Interviewer: The target is uteroglobin, with this sequence: MFMHPGASAEICPSFLEVIKTLFMGTPSNYEAAMEPFSPDQDMSEAGAQLKMMVDTLPQKARDSIMKLLEKIIKSSLCN

The starting antibody Fv is: VH: QVQLVQSGAEVKKPGASVKVSCKASGYTFRYHYIHWVRQAPGQGLEYMGWIVDGSGRTNYAQKFQGRVTMTRDTSISTVYMEVRRLRSDDTAVYYCATDYYDRIVWGQGTLVTVSS VL: DIVMTQSPSSLSASVGDRVTITCRASQNVYFYLHWYQHEPGKAPKLLIYAANNLAGGVTSRFSGSGSGTDFTLTISTLQPEDFATYYCLQIYRYPYTFGGGTKVDIK

Predicted starting complex, target first:
Amino acid sequence: MFMHPGASAEICPSFLEVIKTLFMGTPSNYEAAMEPFSPDQDMSEAGAQLKMMVDTLPQKARDSIMKLLEKIIKSSLCN
Amino acid sequence: QVQLVQSGAEVKKPGASVKVSCKASGYTFRYHYIHWVRQAPGQGLEYMGWIVDGSGRTNYAQKFQGRVTMTRDTSISTVYMEVRRLRSDDTAVYYCATDYYDRIVWGQGTLVTVSS
Amino acid sequence: DIVMTQSPSSLSASVGDRVTITCRASQNVYFYLHWYQHEPGKAPKLLIYAANNLAGGVTSRFSGSGSGTDFTLTISTLQPEDFATYYCLQIYRYPYTFGGGTKVDIK
Repeated sequence: MFMHPGASAEICPSFLEVIKTLFMGTPSNYEAAMEPFSPDQDMSEAGAQLKMMVDTLPQKARDSIMKLLEKIIKSSLCN
Repeated sequence: QVQLVQSGAEVKKPGASVKVSCKASGYTFRYHYIHWVRQAPGQGLEYMGWIVDGSGRTNYAQKFQGRVTMTRDTSISTVYMEVRRLRSDDTAVYYCATDYYDRIVWGQGTLVTVSS
Repeated sequence: DIVMTQSPSSLSASVGDRVTITCRASQNVYFYLHWYQHEPGKAPKLLIYAANNLAGGVTSRFSGSGSGTDFTLTISTLQPEDFATYYCLQIYRYPYTFGGGTKVDIK
């Protein structure tokens, strides 16, 4: 059975959880959010380094990125 | 403002179950971790686990694995924490808290007393 | 589990005193350490997040320092409202674990 023409791609809820935990969660939240995707050792190490760098950002920067994420999710470009 | 409001105090007998609610207001109840913590009389704070409102995924501290169940009802912005097979050492004040690690908001606490 | 060892378990101090509380992790938690103030009958209040960042609305009398395994909370000039129990919390690895607490009492 073929996919319907014109069906919009649905943003993966599990990916949104990864992005949310990256900016607003703890390292263990982020690791738990990635677990369903079975990251290898190199991916996990890279993710951990990225998470630590993001966690040094000011609260205002993280809040602004989360607001942008909400706008992206609601955008007609993604729906 | 983000606010977390918990259900009222409960008195239970050993072997029973208790279900504490935590209702959130002031934010979107999507992609948020709600954490549960308790404090027994004369004891320190003890971490119990979390639930994700968006997916319903949970994680329980090992001590509570098998006895604690966390659920959610997104239509009323509420999460629930249930402890089964209560023991006297489960007597504590139970708190829910938000997942923003730099802006944690706590519920007011729910006293659960387990006595025969 | 990561064990958080907090010292002292209690102390007596006067208004105006400088108070120092320490917390040691059994393994590296990097900077993922929070400090909470807890008064009886109230929910815990976040004072310091990520080792040394002052939480919103918290007076600058509170400061945090340290990383890795050794952390310190300092109250520069103790005020009447600061008599409470203080906890460290590591949020690096599940399960998150609290220190045993430090009760700060009036001398």

Designer: Every structure and outcome here is a computed prediction, and none comes from an experiment.

Interviewer: Numbering each chain sequentially, what happens in VH with proline in place of Tyr100, valine in place of Tyr101 and threonine in place of Arg103?

Designer: That design scores below the start, which remains the current lead. VH Tyr100 loses its contact with target Met24, and VH Arg103 its salt bridge to target Asp63. VH Tyr101 lies against target Asp55 and Arg62, whereas valine meets Met24 and Gly25. The smaller side chains probably leave this CDR-H3 loop too little reach.

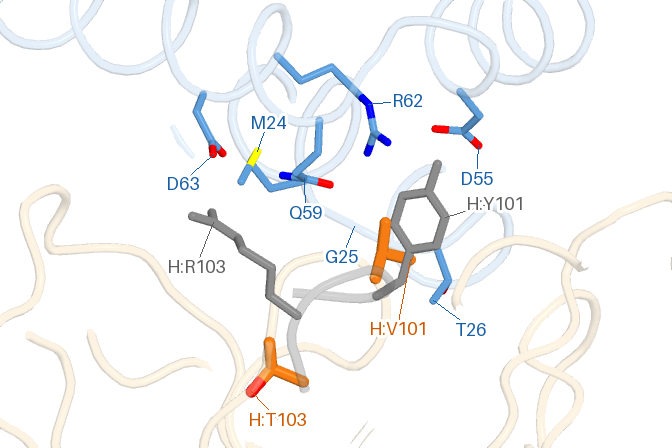
VH Tyr101 to valine and Arg103 to threonine near target Met24, Asp55, Arg62 and Asp63, with old side chains gray, new ones orange and target residues blue. The close-ups each come from a single predicted structure, whose polar contacts are dashed; the text follows the consensus of the predictions, so the two can differ.

Interviewer: What about leucine in place of VH Tyr33?

Designer: It scores far below the current lead. This CDR-H1 tyrosine hydrogen-bonds to target Glu17 and rests against Thr21 and Asn29. Leucine has neither ring nor hydroxyl, a likely cause, though the variant cannot be placed reliably.

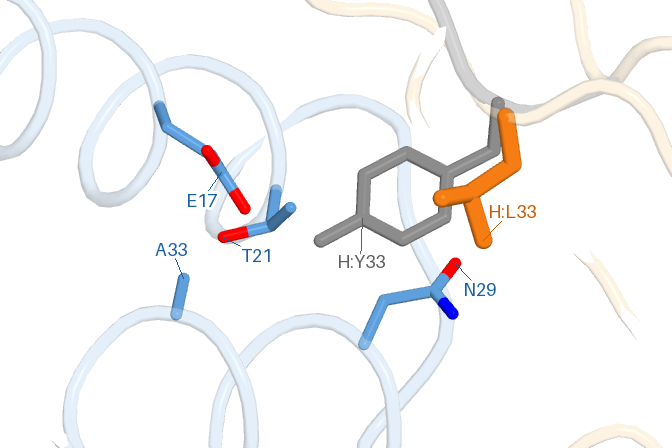
VH Tyr33 to leucine, overlaid on the earlier pose, beside target Glu17, Thr21 and Asn29.

Interviewer: And in VL, threonine in place of Tyr32 with aspartate in place of Tyr94?

Designer: The pair scores far below the current lead, with no dependable binding position. VL Tyr32 covers target Pro27 and Met52 and hydrogen-bonds to Asp55, while VL Tyr94 engages target Ser28 and Asn29. Both replacements are polar but probably too short to do the same.

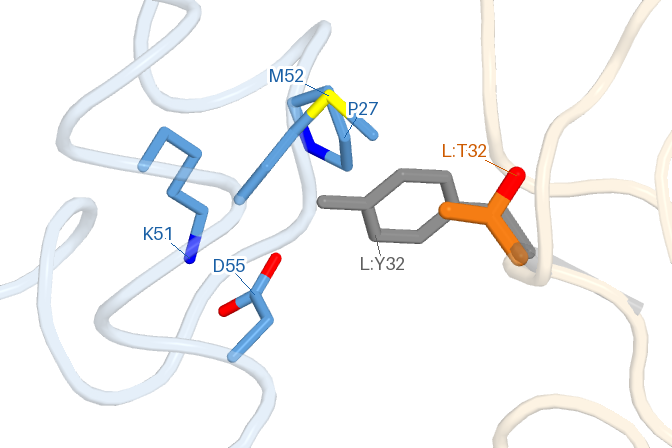
VL Tyr32 to threonine, overlaid on the earlier pose, near target Pro27, Met52 and Asp55.

Interviewer: Suppose we combine threonine in place of VH Tyr33, tryptophan in place of VL Tyr32 and lysine in place of VL Tyr92?

Designer: Again the design scores far below the current lead, and its placement is uncertain. VH Tyr33 and VL Tyr32 give up their hydroxyls, and VL Tyr92 the ring that meets target Pro27. The blame cannot be divided among them.

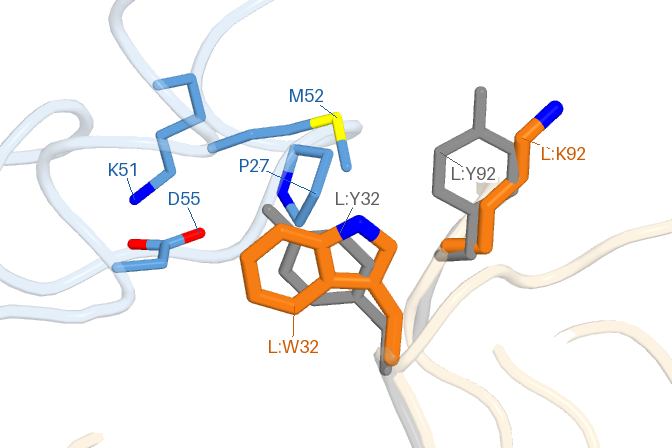
VL Tyr32 to tryptophan and Tyr92 to lysine, overlaid on the earlier pose, near target Pro27, Met52 and Asp55.

Interviewer: How does leucine in place of VH Val52 fare alongside threonine in place of VL Tyr32?

Designer: It scores far below the current lead, without a trustworthy pose. VH Val52 touches target Glu17, where leucine might crowd. Every design replacing VL Tyr32 so far has suffered, which suggests it matters, but none changes it alone.

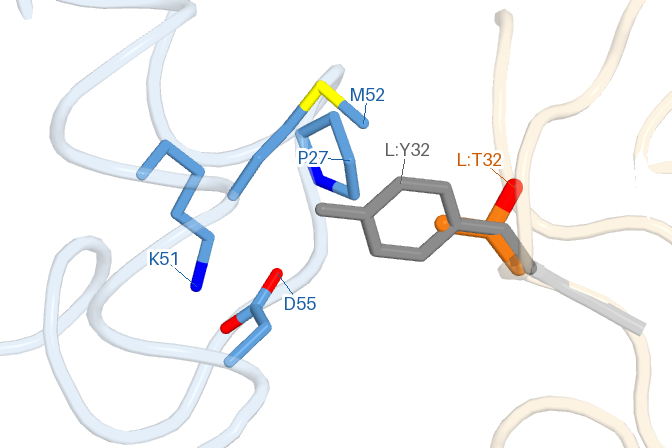
VL Tyr32 to threonine, overlaid on the earlier pose, beside target Pro27, Lys51, Met52 and Asp55.

Interviewer: What does asparagine in place of VH His32 do?

Designer: This design scores above the start and becomes the current lead. Histidine only grazes target Lys20, whereas asparagine hydrogen-bonds to it, plausibly because its amide oxygen suits the lysine's amino group. VH Phe29 also gains target Leu69, although VH Tyr31 loses Leu16 and VH Tyr101 its bond to the Asp55 backbone.

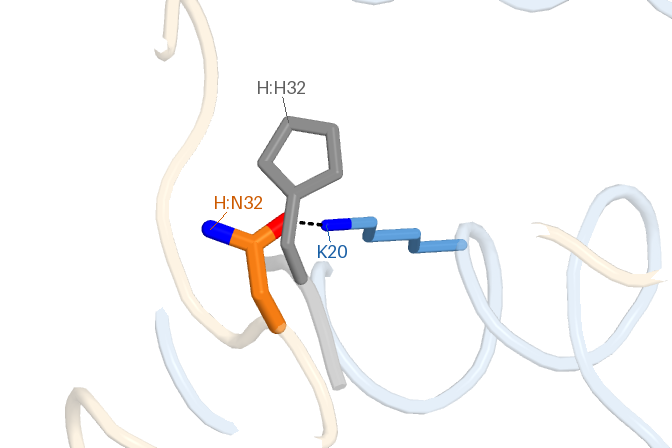
VH His32 to asparagine beside target Lys20.

Interviewer: What of lysine in place of VH Arg30, with arginine in place of both VL Tyr92 and VL Tyr96?

Designer: Together they score far below the current lead. VH position 30 stays off the target. VL Arg92 merely brushes target Pro27, and VL Arg96 hydrogen-bonds to Thr26, Ser28 and Asn29 but lacks the ring's packing against Thr26. VH Phe29 also loses target Leu69 and Ile73. Polar bonds apparently cannot make up for the lost packing.

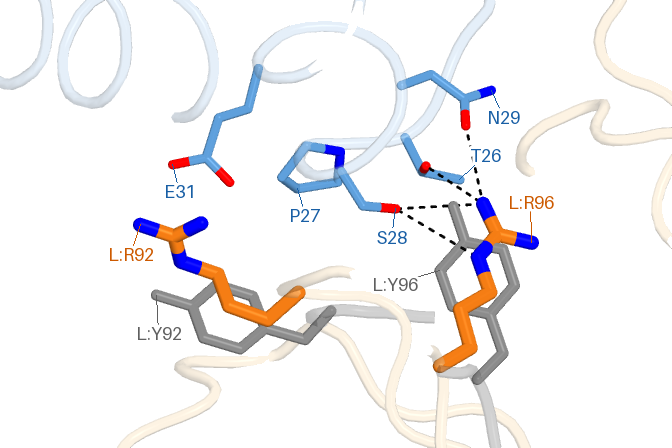
VL Tyr92 and Tyr96 to arginine along target Thr26, Pro27, Ser28 and Asn29.

Interviewer: Take methionine in place of VH Phe29, arginine in place of VH Tyr31 and lysine in place of VL Tyr94.

Designer: That scores far below the current lead and yields no convincing complex. VH Phe29 sits against target Lys20, Leu69 and Ile73, VH Tyr31 against Pro13 and Glu17, and VL Tyr94 against Ser28. Flexible chains may fit these surfaces less well than rigid rings.

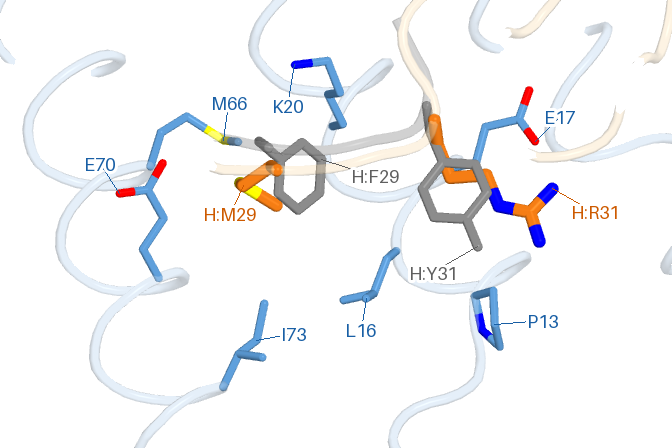
VH Phe29 to methionine and Tyr31 to arginine near target Pro13, Glu17, Lys20 and Ile73.

Interviewer: And aspartate in place of VH Gly54, with lysine in place of VL Arg93?

Designer: The combination scores above the current lead and replaces it. The local contacts don't explain why: VH position 54 holds no lasting contact, and VL position 93 trades a salt bridge with target Glu31 for a glancing touch on Ser28. Gains elsewhere may contribute, as VH Phe29 reaches target Glu70 and VH Tyr31 regains Leu16 and bonds to Lys20 through its backbone.

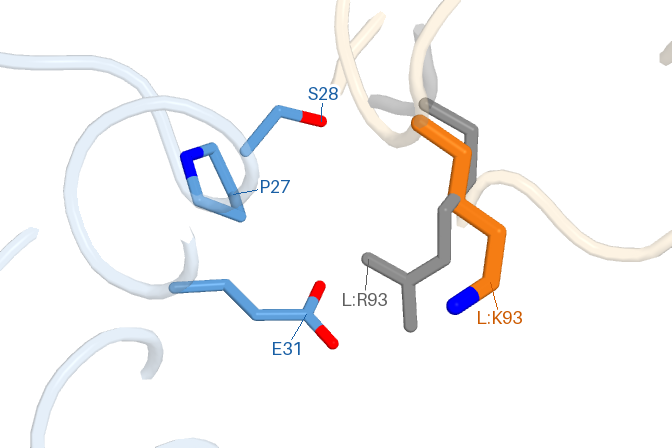
VL Arg93 to lysine near target Pro27, Ser28 and Glu31.

Interviewer: What follows in VH from tryptophan in place of Phe29, lysine in place of Arg30 and phenylalanine in place of Tyr101?

Designer: The design scores level with the current lead, which stays. VH Trp29 keeps target Lys20, Met66 and Glu70 and adds Met24, while VH Lys30 still only skims Lys20. VH Phe101 retains its packing against target Asp55 and Arg62 without bonding to the Asp55 backbone, so the ring may matter more than the hydroxyl.

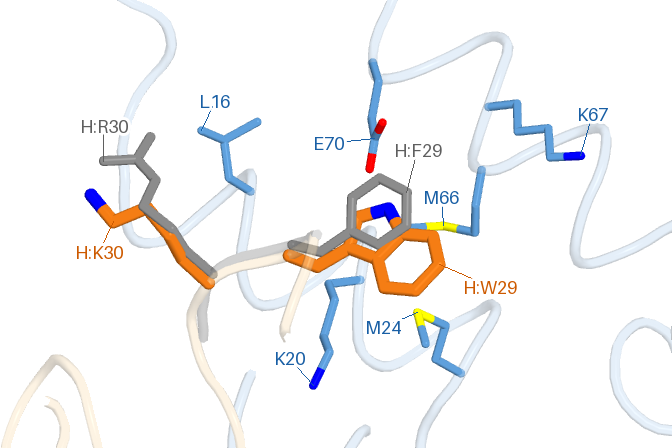
VH Phe29 to tryptophan and Arg30 to lysine near target Lys20, Met24, Met66 and Glu70.

Interviewer: Now consider leucine in place of VH Phe29, serine in place of VH Asp99 and threonine in place of VL Ile91.

Designer: This one scores below the current lead. VH Leu29 keeps target Glu70 but loses Lys20 and Met66. VH Ser99 exchanges a salt bridge with target Lys20 for a hydrogen bond to Asn29, and VL Thr91 still meets Thr26. A looser hold on Lys20 is a plausible cause.

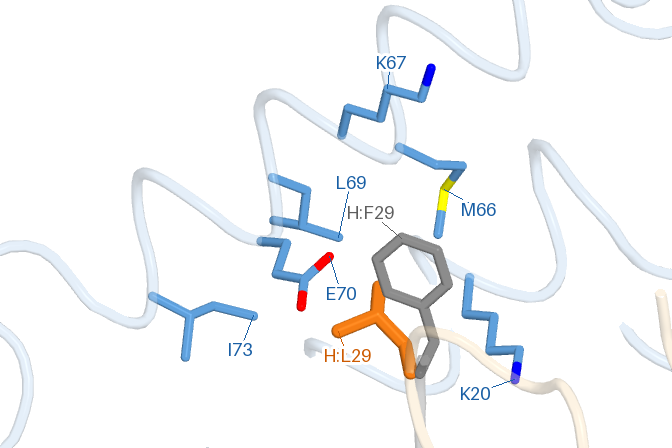
VH Phe29 to leucine near target Lys20, Met66 and Glu70.

Interviewer: What about, all in VH, alanine in place of Arg30, glycine in place of Asp102 and leucine in place of Ile104?

Designer: It scores above the current lead, so all these substitutions carry forward. VH positions 30 and 104 have little or no contact either way. VH Gly102 gives up a hydrogen bond to target Gln59 and a salt bridge to Arg62, yet VH Tyr101 gains Phe23 and Gln59, and VH Asp99 gains Asn29. Glycine may let CDR-H3 settle differently, though its effect is not isolated.

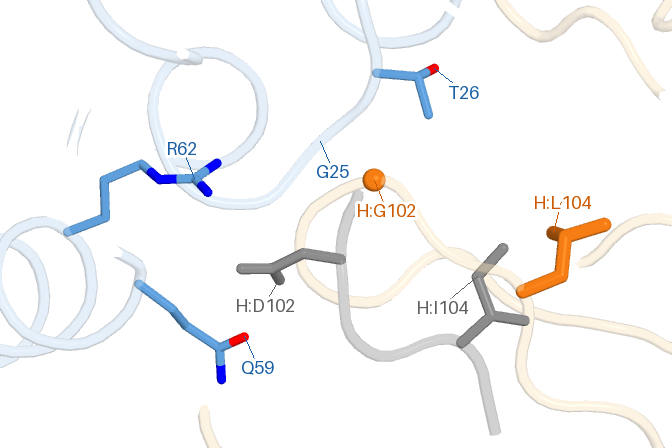
VH Asp102 to glycine and Ile104 to leucine near target Gly25, Thr26, Gln59 and Arg62.

Interviewer: On this background, how does leucine in place of VH Tyr33 do?

Designer: It scores far below the current lead. Tyrosine hydrogen-bonds to target Glu17 and the Asn29 backbone and touches Thr21 and Ala32, while leucine keeps only packing against Asn29. As the sole substitution, it points clearly to this tyrosine's importance.

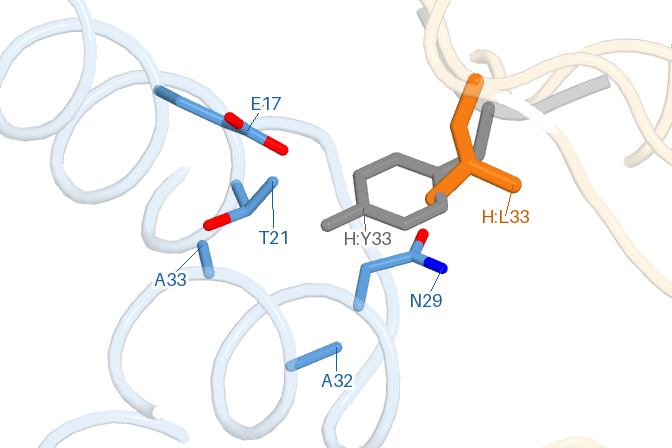
VH Tyr33 to leucine among target Glu17, Thr21, Asn29 and Ala32.

Interviewer: And glutamate in place of VL Ala55?

Designer: The design scores about even with the current lead and is not kept. Neither residue at this CDR-L2 position engages the target, which probably explains the tolerance, although VL Tyr32 loses target Met52.

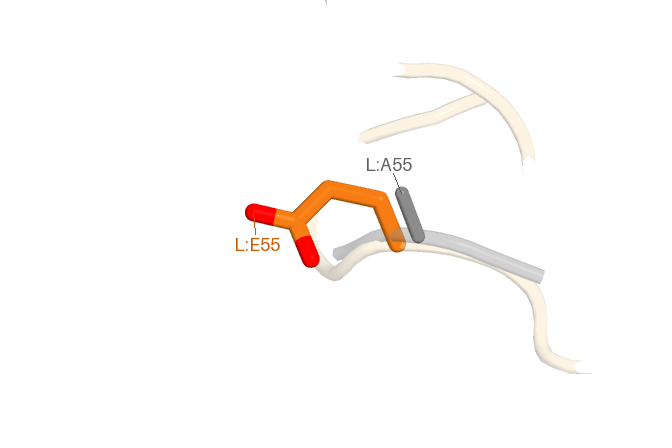
VL Ala55 to glutamate, with no target residue near enough to draw.

Interviewer: What about isoleucine in place of VH Arg103?

Designer: It scores much the same, and the current lead stands. Arginine hydrogen-bonds to target Gln59 and isoleucine makes no persistent contact, so that bond appears dispensable.

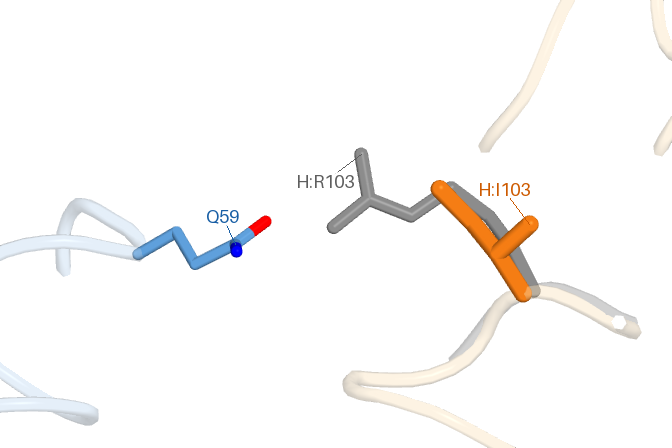
VH Arg103 to isoleucine beside target Gln59.

Interviewer: Which design is best overall?

Designer: The current lead, which scores far above the start and has a confidently predicted interface. It carries VH Ala30, Asn32, Asp54, Gly102 and Leu104, plus VL Lys93, which in this model does form a salt bridge with target Glu31.

Its sequence is: VH: QVQLVQSGAEVKKPGASVKVSCKASGYTFAYNYIHWVRQAPGQGLEYMGWIVDDSGRTNYAQKFQGRVTMTRDTSISTVYMEVRRLRSDDTAVYYCATDYYGRLVWGQGTLVTVSS VL: DIVMTQSPSSLSASVGDRVTITCRASQNVYFYLHWYQHEPGKAPKLLIYAANNLAGGVTSRFSGSGSGTDFTLTISTLQPEDFATYYCLQIYKYPYTFGGGTKVDIK

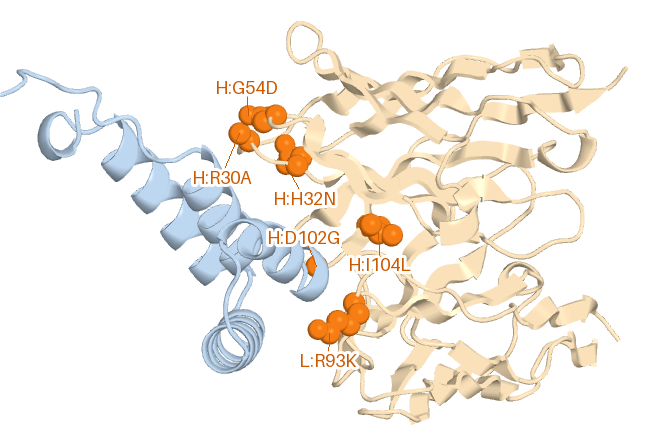
The final complex, with the target pale blue, the binder pale orange and side chains that differ from the start as orange spheres.

Interviewer: What does this target want from a binder?

Designer: The predictions favor tyrosine at VH 33, bonding to target Glu17, and asparagine at VH 32, facing Lys20. Those are the positions best supported by single substitutions. Combined changes suggest aromatic rings at VH 29, against target Lys20 and Met66, and at VH 101, against Met24 and Arg62. They also favor keeping VH Tyr31 and Asp99, and VL tyrosines 32, 92, 94 and 96, which cover target Thr26 through Asn29, Met52 and Asp55. VH 103 and VL 55 seem tolerant. Avoid trading the interface rings for small, aliphatic or charged side chains, even ones that offer new hydrogen bonds.